Editing a nanobody against a MarR family regulator

The starting design is a nanobody that sits with all three CDR loops and part of its framework against a MarR family DNA-binding transcriptional regulator from Actinomycetes. All structures and outcomes here are computed predictions, not measurements.

Target: MVDVDPLTSEEQAVWRPLTRIITVLPRALDDQFVNDTGVSMTDYTVLVSLSEAPGGWLRLTDLAKVTALSLSRISRVVDGLVKRGLVGKSRCPSDRRAANATLTELGHRKLVAAYPGHLARVRAYLFDHLTPGEVAAAGPILARLAAALEPPEPNGAERMAPVPPEPTEESTKASTKAES

Starting nanobody: EVQLVESGGGVVQPGRSLRLSCAASGFTLRLFNMHWVRQAPGKGLEWIGNIAFAGKTNYNPSLKSLVTISRDDSTNTLYLQMNSLRAEDTAIYYCARRKLPGEDDDDFGSYLDYWGKGTLVTVSS

Predicted structure:
Amino acid sequence: MVDVDPLTSEEQAVWRPLTRIITVLPRALDDQFVNDTGVSMTDYTVLVSLSEAPGGWLRLTDLAKVTALSLSRISRVVDGLVKRGLVGKSRCPSDRRAANATLTELGHRKLVAAYPGHLARVRAYLFDHLTPGEVAAAGPILARLAAALEPPEPNGAERMAPVPPEPTEESTKASTKAES
Amino acid sequence: EVQLVESGGGVVQPGRSLRLSCAASGFTLRLFNMHWVRQAPGKGLEWIGNIAFAGKTNYNPSLKSLVTISRDDSTNTLYLQMNSLRAEDTAIYYCARRKLPGEDDDDFGSYLDYWGKGTLVTVSS
């Protein structure tokens, strides 16, 4: 029906290991992570995404985009995290149809506690097997491929940079209390 | 007690670079989402960027190519590198700490709870 060129030997040498990594790596990261931390890799990814947002919160629709999960899946994950006190859920006052997920203090502490073990596994599975030159070469290639897989988004991550609030008297006082 | 002290401001010529420092005490800086904000004379606050717990940075799109945020965990210090300075970069520069989220705040309330006193940068010939 559709006649497409087969992959070359060199392209197959990339594609086959990539397919293996895509299949194996998520399971490898997740199997030990749940035992060590009490949260799944999906839970952890949500916590990381909220932590990386400038304000510590995201709309559920934006959280679905950055995690590459469906909105229904994100809603269920967030609800589970809310029951555990790791995430808060609220409505935006300016748009009552919108729901926000917010990283709680307990969620932040869970994330901080889990990070060293996660980092060690990422190093063990990937970066311990690569030279610095290979890492430097791979970064731009993978970024280009990842960008090509994202849907078009006219108001993407730049919307996540809110105008910061003005300093409060308490905040200003705490910073200036070193004055005699 | 939480303190943030900015330094490194001063008078600098247009086109030059400048690195600001923010010394943190009373908390471990790398465990918090830290921000840089500035206020030009007679203007409102302008958000510059932040560095999250794991090191991810976000920047105001209008400043993205001109600034870099970093930190040194061993000295508990946050940095702002500014390049190609222009007269409009004249401002008081503040570092600030993000409030740990966990309260039921339904809107965009204040999310920065501790601020430094600021350091003045003047860009002039």

Numbering is sequential along each chain, with no antibody scheme, and residues belong to the binder unless marked as the target's. Asn33, His35, Asn58 and Arg98 hydrogen-bond to the target backbone from Ser51 to Pro54. Phe53 rests on a target helix at Leu111, Val112 and Tyr115. In CDR3, Leu100 meets target Glu105 and His108, and Phe108 meets target Trp57. The framework lies along the target's proline-rich tail. This design is the current lead, and each trial edits whichever design holds that place.

Trial 1. Changing leucine 31 to histidine, alanine 52 to isoleucine, phenylalanine 53 to asparagine and phenylalanine 108 to asparagine makes a better binder: agree or disagree?

Prediction: Disagree; it binds far worse. Two aromatic rings that covered hydrophobic target side chains become small amides, a plausible cost. No reliable pose emerges to test that explanation.

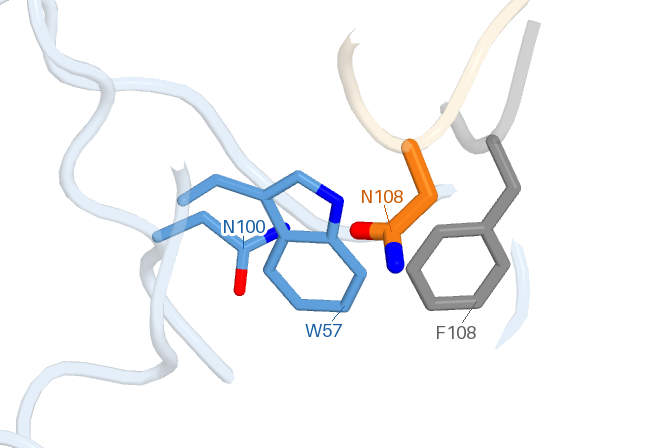
Phenylalanine 108 to asparagine is overlaid on the earlier pose, with the old side chain gray, the new one orange, and target Trp57 and Asn100 blue. The close-ups each come from a single predicted structure, whose polar contacts are dashed; the discussion ignores those that don't recur across predictions.

Trial 2. Could you check whether phenylalanine 53 to leucine, alanine 54 to glycine, aspartate 105 to leucine and leucine 112 to isoleucine improve on the current lead?

Prediction: No, this is a poorer binder, and its placement is uncertain. Smaller residues at 53 and 54 may cover less of the helix around target Tyr115.

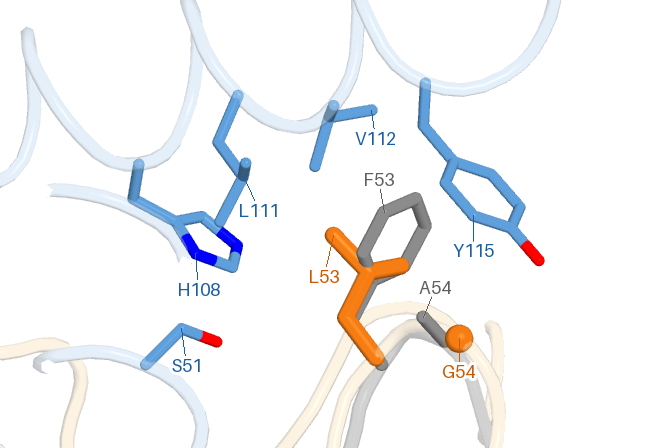
Phenylalanine 53 to leucine and alanine 54 to glycine appear beside target Leu111, Val112 and Tyr115.

Trial 3. Is the interaction likely to be reinforced by phenylalanine 53 to histidine, lysine 56 to tyrosine, arginine 98 to serine and phenylalanine 108 to tryptophan?

Prediction: No, it is likely undermined severely. Serine is probably too short for Arg98's hydrogen bonds to target Ser51 and Ala53, but without a trustworthy pose the cause stays open.

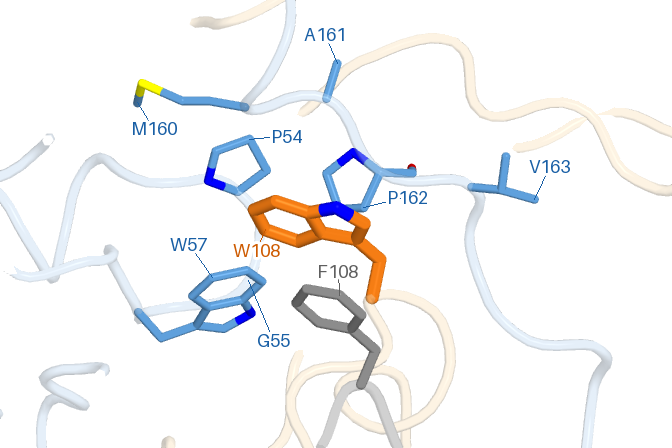
Phenylalanine 108 to tryptophan is overlaid on the earlier pose near target Gly55, Trp57 and Pro162.

Trial 4. Would asparagine 50 to serine, phenylalanine 53 to arginine, alanine 54 to valine and tyrosine 114 to phenylalanine be worth keeping?

Prediction: No, binding declines sharply, with no dependable pose. Arginine's charge may suit the hydrophobic helix poorly, though the other edits could contribute.

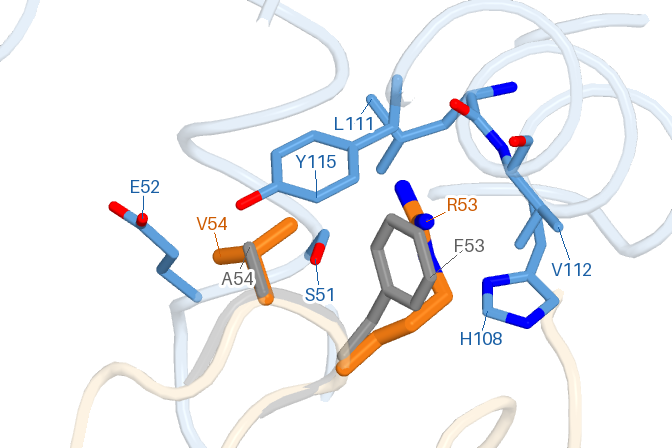
Phenylalanine 53 to arginine and alanine 54 to valine are overlaid on the earlier pose near target Leu111 and Tyr115.

Trial 5. Does proline 101 to tryptophan give a stronger or weaker binder?

Prediction: Much stronger. Proline only grazes the target from Thr102 to Glu105. Tryptophan lies against target Trp57, Thr102 and Leu103, hydrogen-bonds to the backbone of target Gly55, and pairs its own backbone with target Glu105. A broad ring with a hydrogen-bond donor seems to fill unused space here. This becomes the current lead.

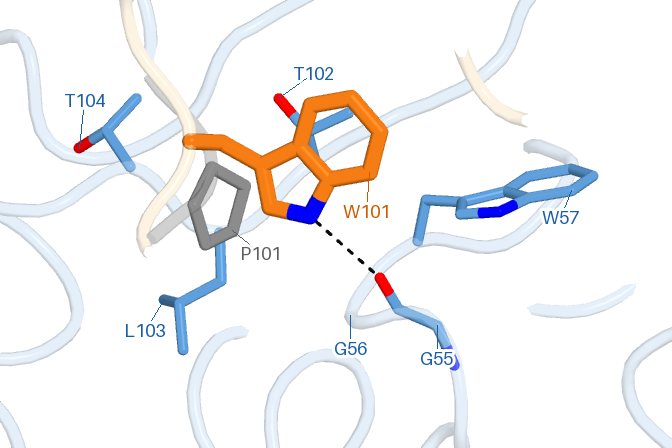
Proline 101 to tryptophan appears among target Gly55, Trp57, Thr102 and Leu103.

Trial 6. How does phenylalanine 108 to tyrosine alter recognition of the target?

Prediction: Recognition is essentially unchanged. The ring keeps its neighbors, reaches target Pro93 and hydrogen-bonds to target Ser90. That bond may only repay the cost of taking the hydroxyl out of water. Phe108 stays.

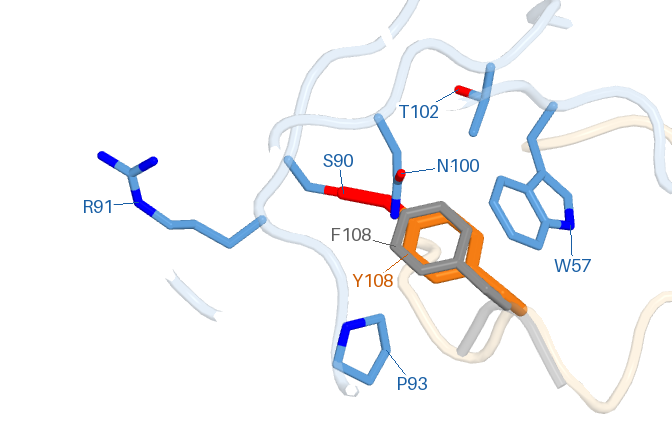
Phenylalanine 108 to tyrosine appears with target Trp57, Ser90 and Pro93.

Trial 7. Leucine 112 to phenylalanine improves on the current lead: agree or disagree?

Prediction: Disagree; it binds far worse. Leucine has no lasting contact in the current lead, whereas phenylalanine reaches target Pro164. However, the binder moves, Arg98 loses its bond to target Ser51, and Trp101 leaves target Leu103. These losses probably outweigh the gain.

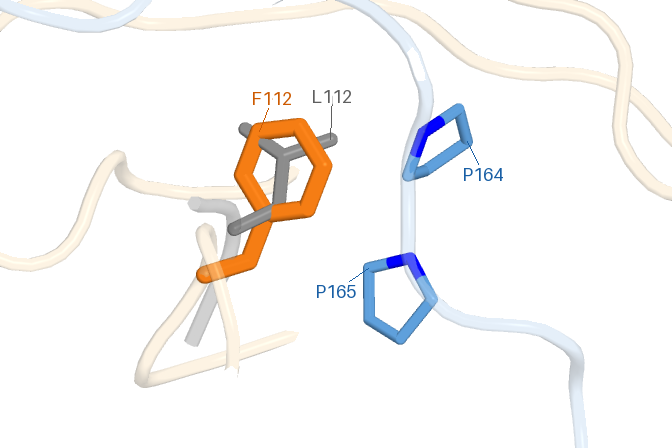
Leucine 112 to phenylalanine appears beside target Pro164 and Pro165.

Trial 8. Can you judge whether arginine 30 to glutamine, asparagine 58 to serine, glycine 109 to methionine and leucine 112 to tryptophan make a better binder?

Prediction: No, it is a much poorer one. Trp112 settles on the tail's prolines, but Ser58 lacks asparagine's bond to target Glu52. In the altered pose, Arg98 and Trp101 also lose bonds to the neighboring target backbone, apparently a bad exchange.

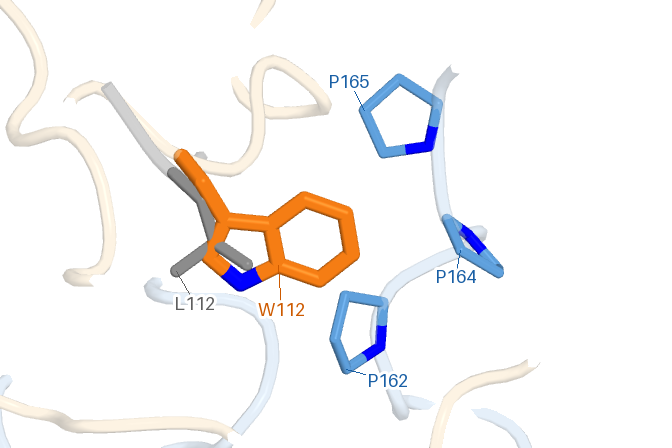
Leucine 112 to tryptophan appears with target Pro162, Pro164 and Pro165.

Trial 9. Are histidine 35 to tryptophan, leucine 100 to arginine, tryptophan 101 to arginine and phenylalanine 108 to alanine likely to reinforce the interaction?

Prediction: No, they likely undermine it greatly. Arg100 gains a salt bridge to target Glu105, but the pose changes, and Arg101 and Ala108 merely skim the surface. Losing both rings beside target Trp57 may cost more than the charge pair returns.

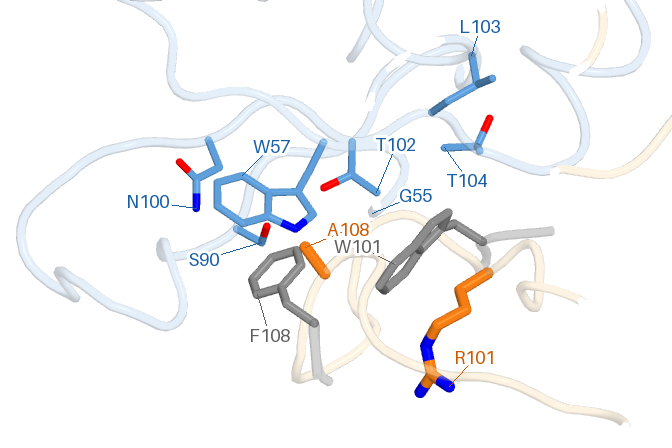
Tryptophan 101 to arginine and phenylalanine 108 to alanine appear near target Trp57, Thr102 and Leu103.

Trial 10. Would you keep asparagine 50 to serine, asparagine 58 to isoleucine, tyrosine 59 to isoleucine and tyrosine 111 to leucine?

Prediction: No, binding declines steeply. Both asparagines touch target Pro54 in the current lead, and isoleucine's side chain cannot replace Asn58's hydrogen bond. This may matter, but the variant cannot be placed reliably.

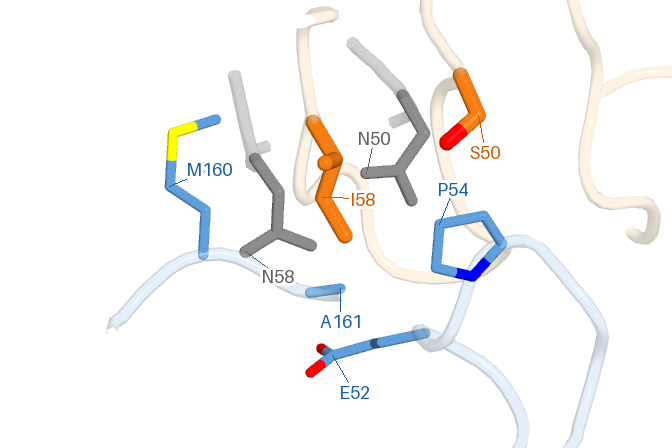
Asparagine 58 to isoleucine and asparagine 50 to serine appear near target Glu52 and Pro54.

Trial 11. Is the binder stronger or weaker with leucine 100 to tyrosine?

Prediction: Neither; it is comparable. Either side chain lies against target Glu105 and His108. New tail contacts elsewhere may offset the loss of Trp101's backbone bond to target Glu105. The edit is not kept.

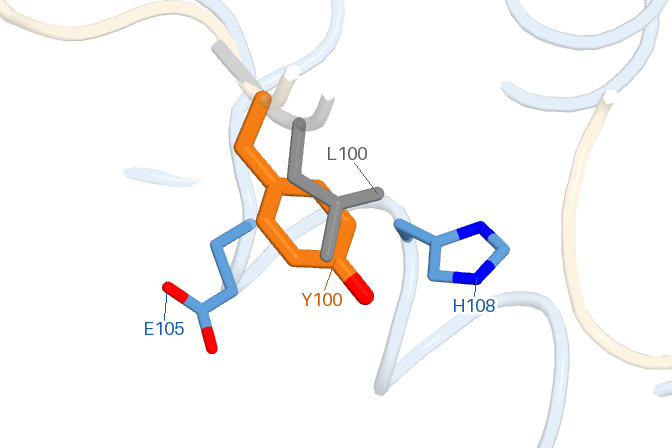
Leucine 100 to tyrosine appears beside target Glu105 and His108.

Trial 12. How does recognition respond to asparagine 33 to methionine, tryptophan 101 to lysine, phenylalanine 108 to leucine and leucine 112 to tryptophan?

Prediction: It worsens. Met33 lacks the bond to target Ser51, Lys101 keeps only its backbone pairing, and Leu108 loses steady contact. Trp112 reaches the tail as the binder shifts, seemingly too little compensation.

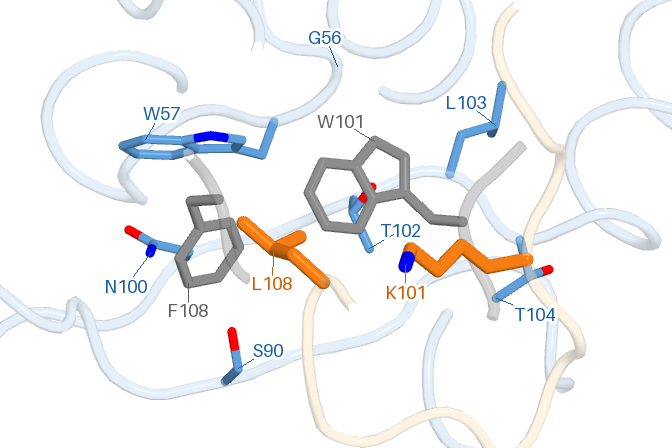
Tryptophan 101 to lysine and phenylalanine 108 to leucine appear near target Trp57 and Thr102.

Trial 13. Asparagine 50 to valine, phenylalanine 53 to tryptophan, glycine 109 to leucine and aspartate 113 to leucine make a better binder: agree or disagree?

Prediction: Disagree; it binds far worse. Tryptophan might crowd the helix, or valine might fit poorly against target Pro54, but there is no credible pose to consult.

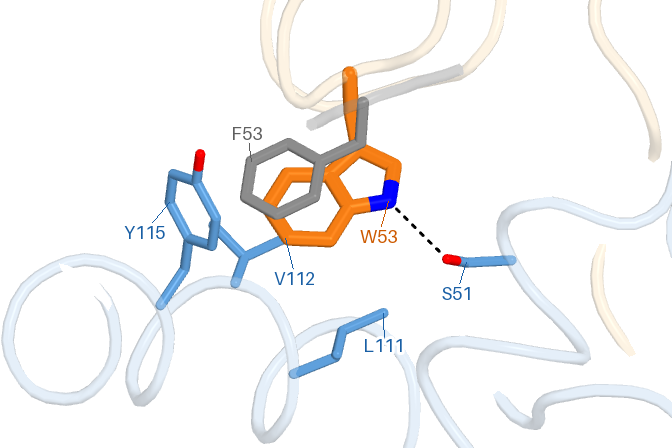
Phenylalanine 53 to tryptophan appears with target Leu111, Val112 and Tyr115.

Trial 14. What is your verdict on arginine 98 to tryptophan: is it better than the current lead?

Prediction: No, it is a far poorer binder. Tryptophan trades arginine's bonds to target Ser51 and Ala53 for one to target Gly55. The binder moves, and Asn33 also lets go of target Ser51, suggesting that the ring disturbs this polar network.

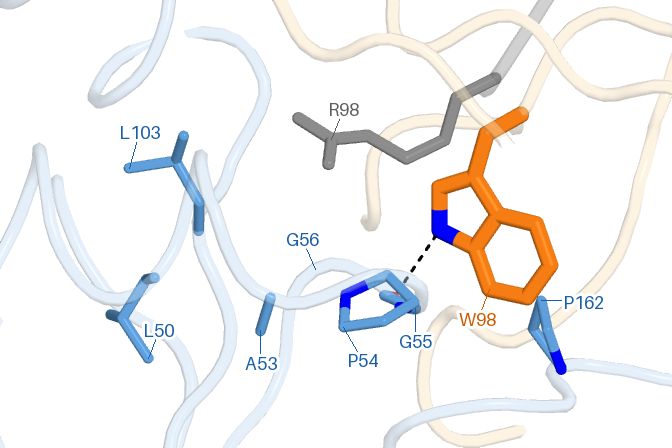
Arginine 98 to tryptophan appears near target Ala53, Gly55 and Pro162.

Trial 15. Is the interaction likely to be reinforced by tryptophan 101 to asparagine, phenylalanine 108 to methionine, tyrosine 111 to threonine and aspartate 113 to leucine?

Prediction: No, it is likely undermined. Asn101 hydrogen-bonds to target Thr102, Leu103 and Glu105, but Met108 and Thr111 find no stable partners. The shifted pose also breaks bonds from Asn58 and Arg98, which may add to the cost.

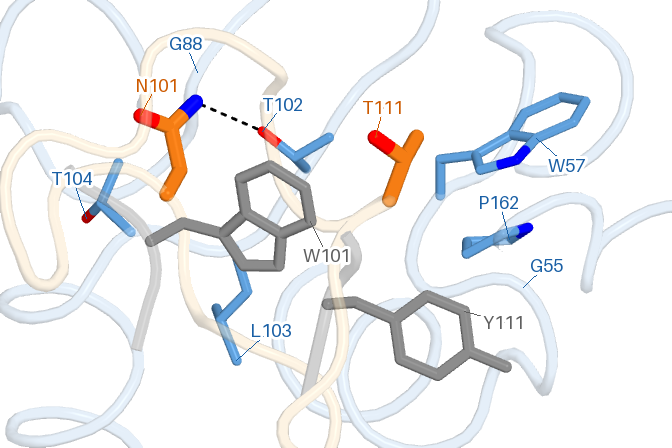
Tryptophan 101 to asparagine and tyrosine 111 to threonine appear near target Gly55, Thr102 and Leu103.

Trial 16. Are asparagine 33 to glutamate, arginine 98 to phenylalanine, leucine 100 to tyrosine and tryptophan 101 to proline worth adopting?

Prediction: Yes, binding improves. In a rearranged pose, Glu33 bonds to the target backbone at Gly55 instead of Ser51, and Phe98 rests on that glycine without arginine's hydrogen bonds. Tyr100 spreads onto target Leu103 and Thr104, while the restored Pro101 keeps the backbone pairing with target Glu105. The edits seem to cooperate, since Tyr100 alone was neutral and proline previously trailed tryptophan. All four enter the current lead.

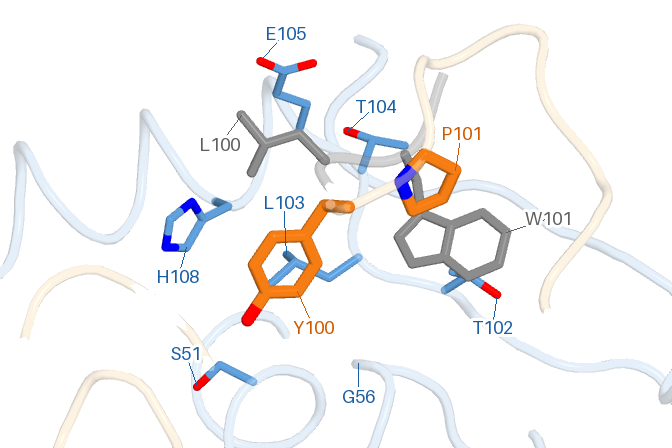
Tryptophan 101 to proline and leucine 100 to tyrosine appear near target Thr102, Leu103, Glu105 and His108.

Trial 17. How do alanine 54 to isoleucine, phenylalanine 98 to tryptophan, glutamate 103 to proline and leucine 112 to phenylalanine alter recognition?

Prediction: Recognition improves. Where alanine touches only target Tyr115, Ile54 also reaches target Val48 and Leu111, plausibly filling out the hydrophobic patch as the pose adjusts. Trp98 adds a bond to the backbone of target Gly55, Pro103 loosens contact with target Gly85, and Phe112 takes leucine's place on target Pro164. No single edit can claim the gain, and all are kept.

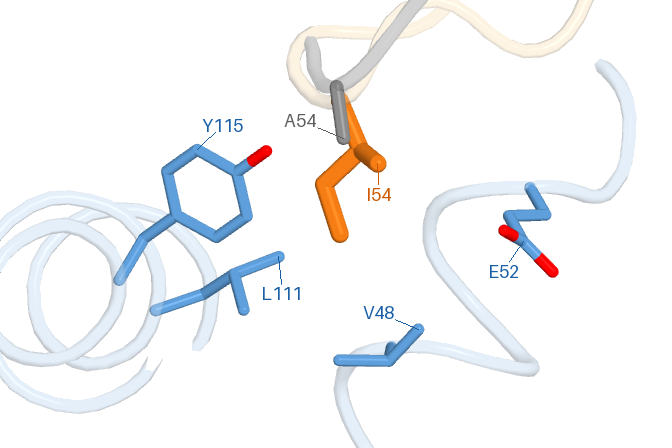
Alanine 54 to isoleucine appears among target Val48, Glu52, Leu111 and Tyr115.

This last variant is the best overall, predicted to bind far better than the start. It carries Glu33, Ile54, Trp98, Tyr100, Pro103 and Phe112.

Final nanobody: EVQLVESGGGVVQPGRSLRLSCAASGFTLRLFEMHWVRQAPGKGLEWIGNIAFIGKTNYNPSLKSLVTISRDDSTNTLYLQMNSLRAEDTAIYYCARWKYPGPDDDDFGSYFDYWGKGTLVTVSS

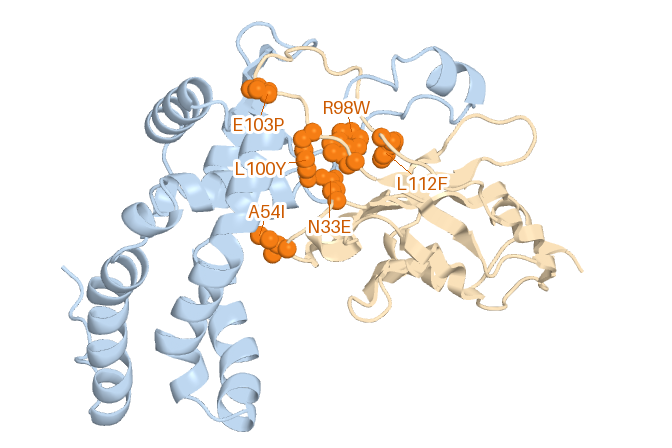
The final complex shows the target in pale blue, the binder in pale orange, and side chains that differ from the start as orange spheres.

The predictions favor hydrophobic cover around target Leu111 and Tyr115, supplied by Phe53 and Ile54. Along the target from Glu52 to Gly55, they favor side chains that hydrogen-bond to backbone, here Asn58, Glu33 and Trp98, with Trp47 and Asn50 against target Pro54. Near target Glu105, they favor backbone pairing from position 101 and a large ring, either Trp101 or Tyr100 with its accompanying edits.

They disfavor designs that replace Phe53, Asn50 or Asn58, or remove the ring at 108, although those edits only come in groups. Extra tail contact does not appear to repay broken central hydrogen bonds. Bulk at 98 and 112 calls for care: Trp98 and Phe112 each sharply weaken predicted binding when added alone to an earlier lead, yet both belong to the best design, where the surrounding residues differ.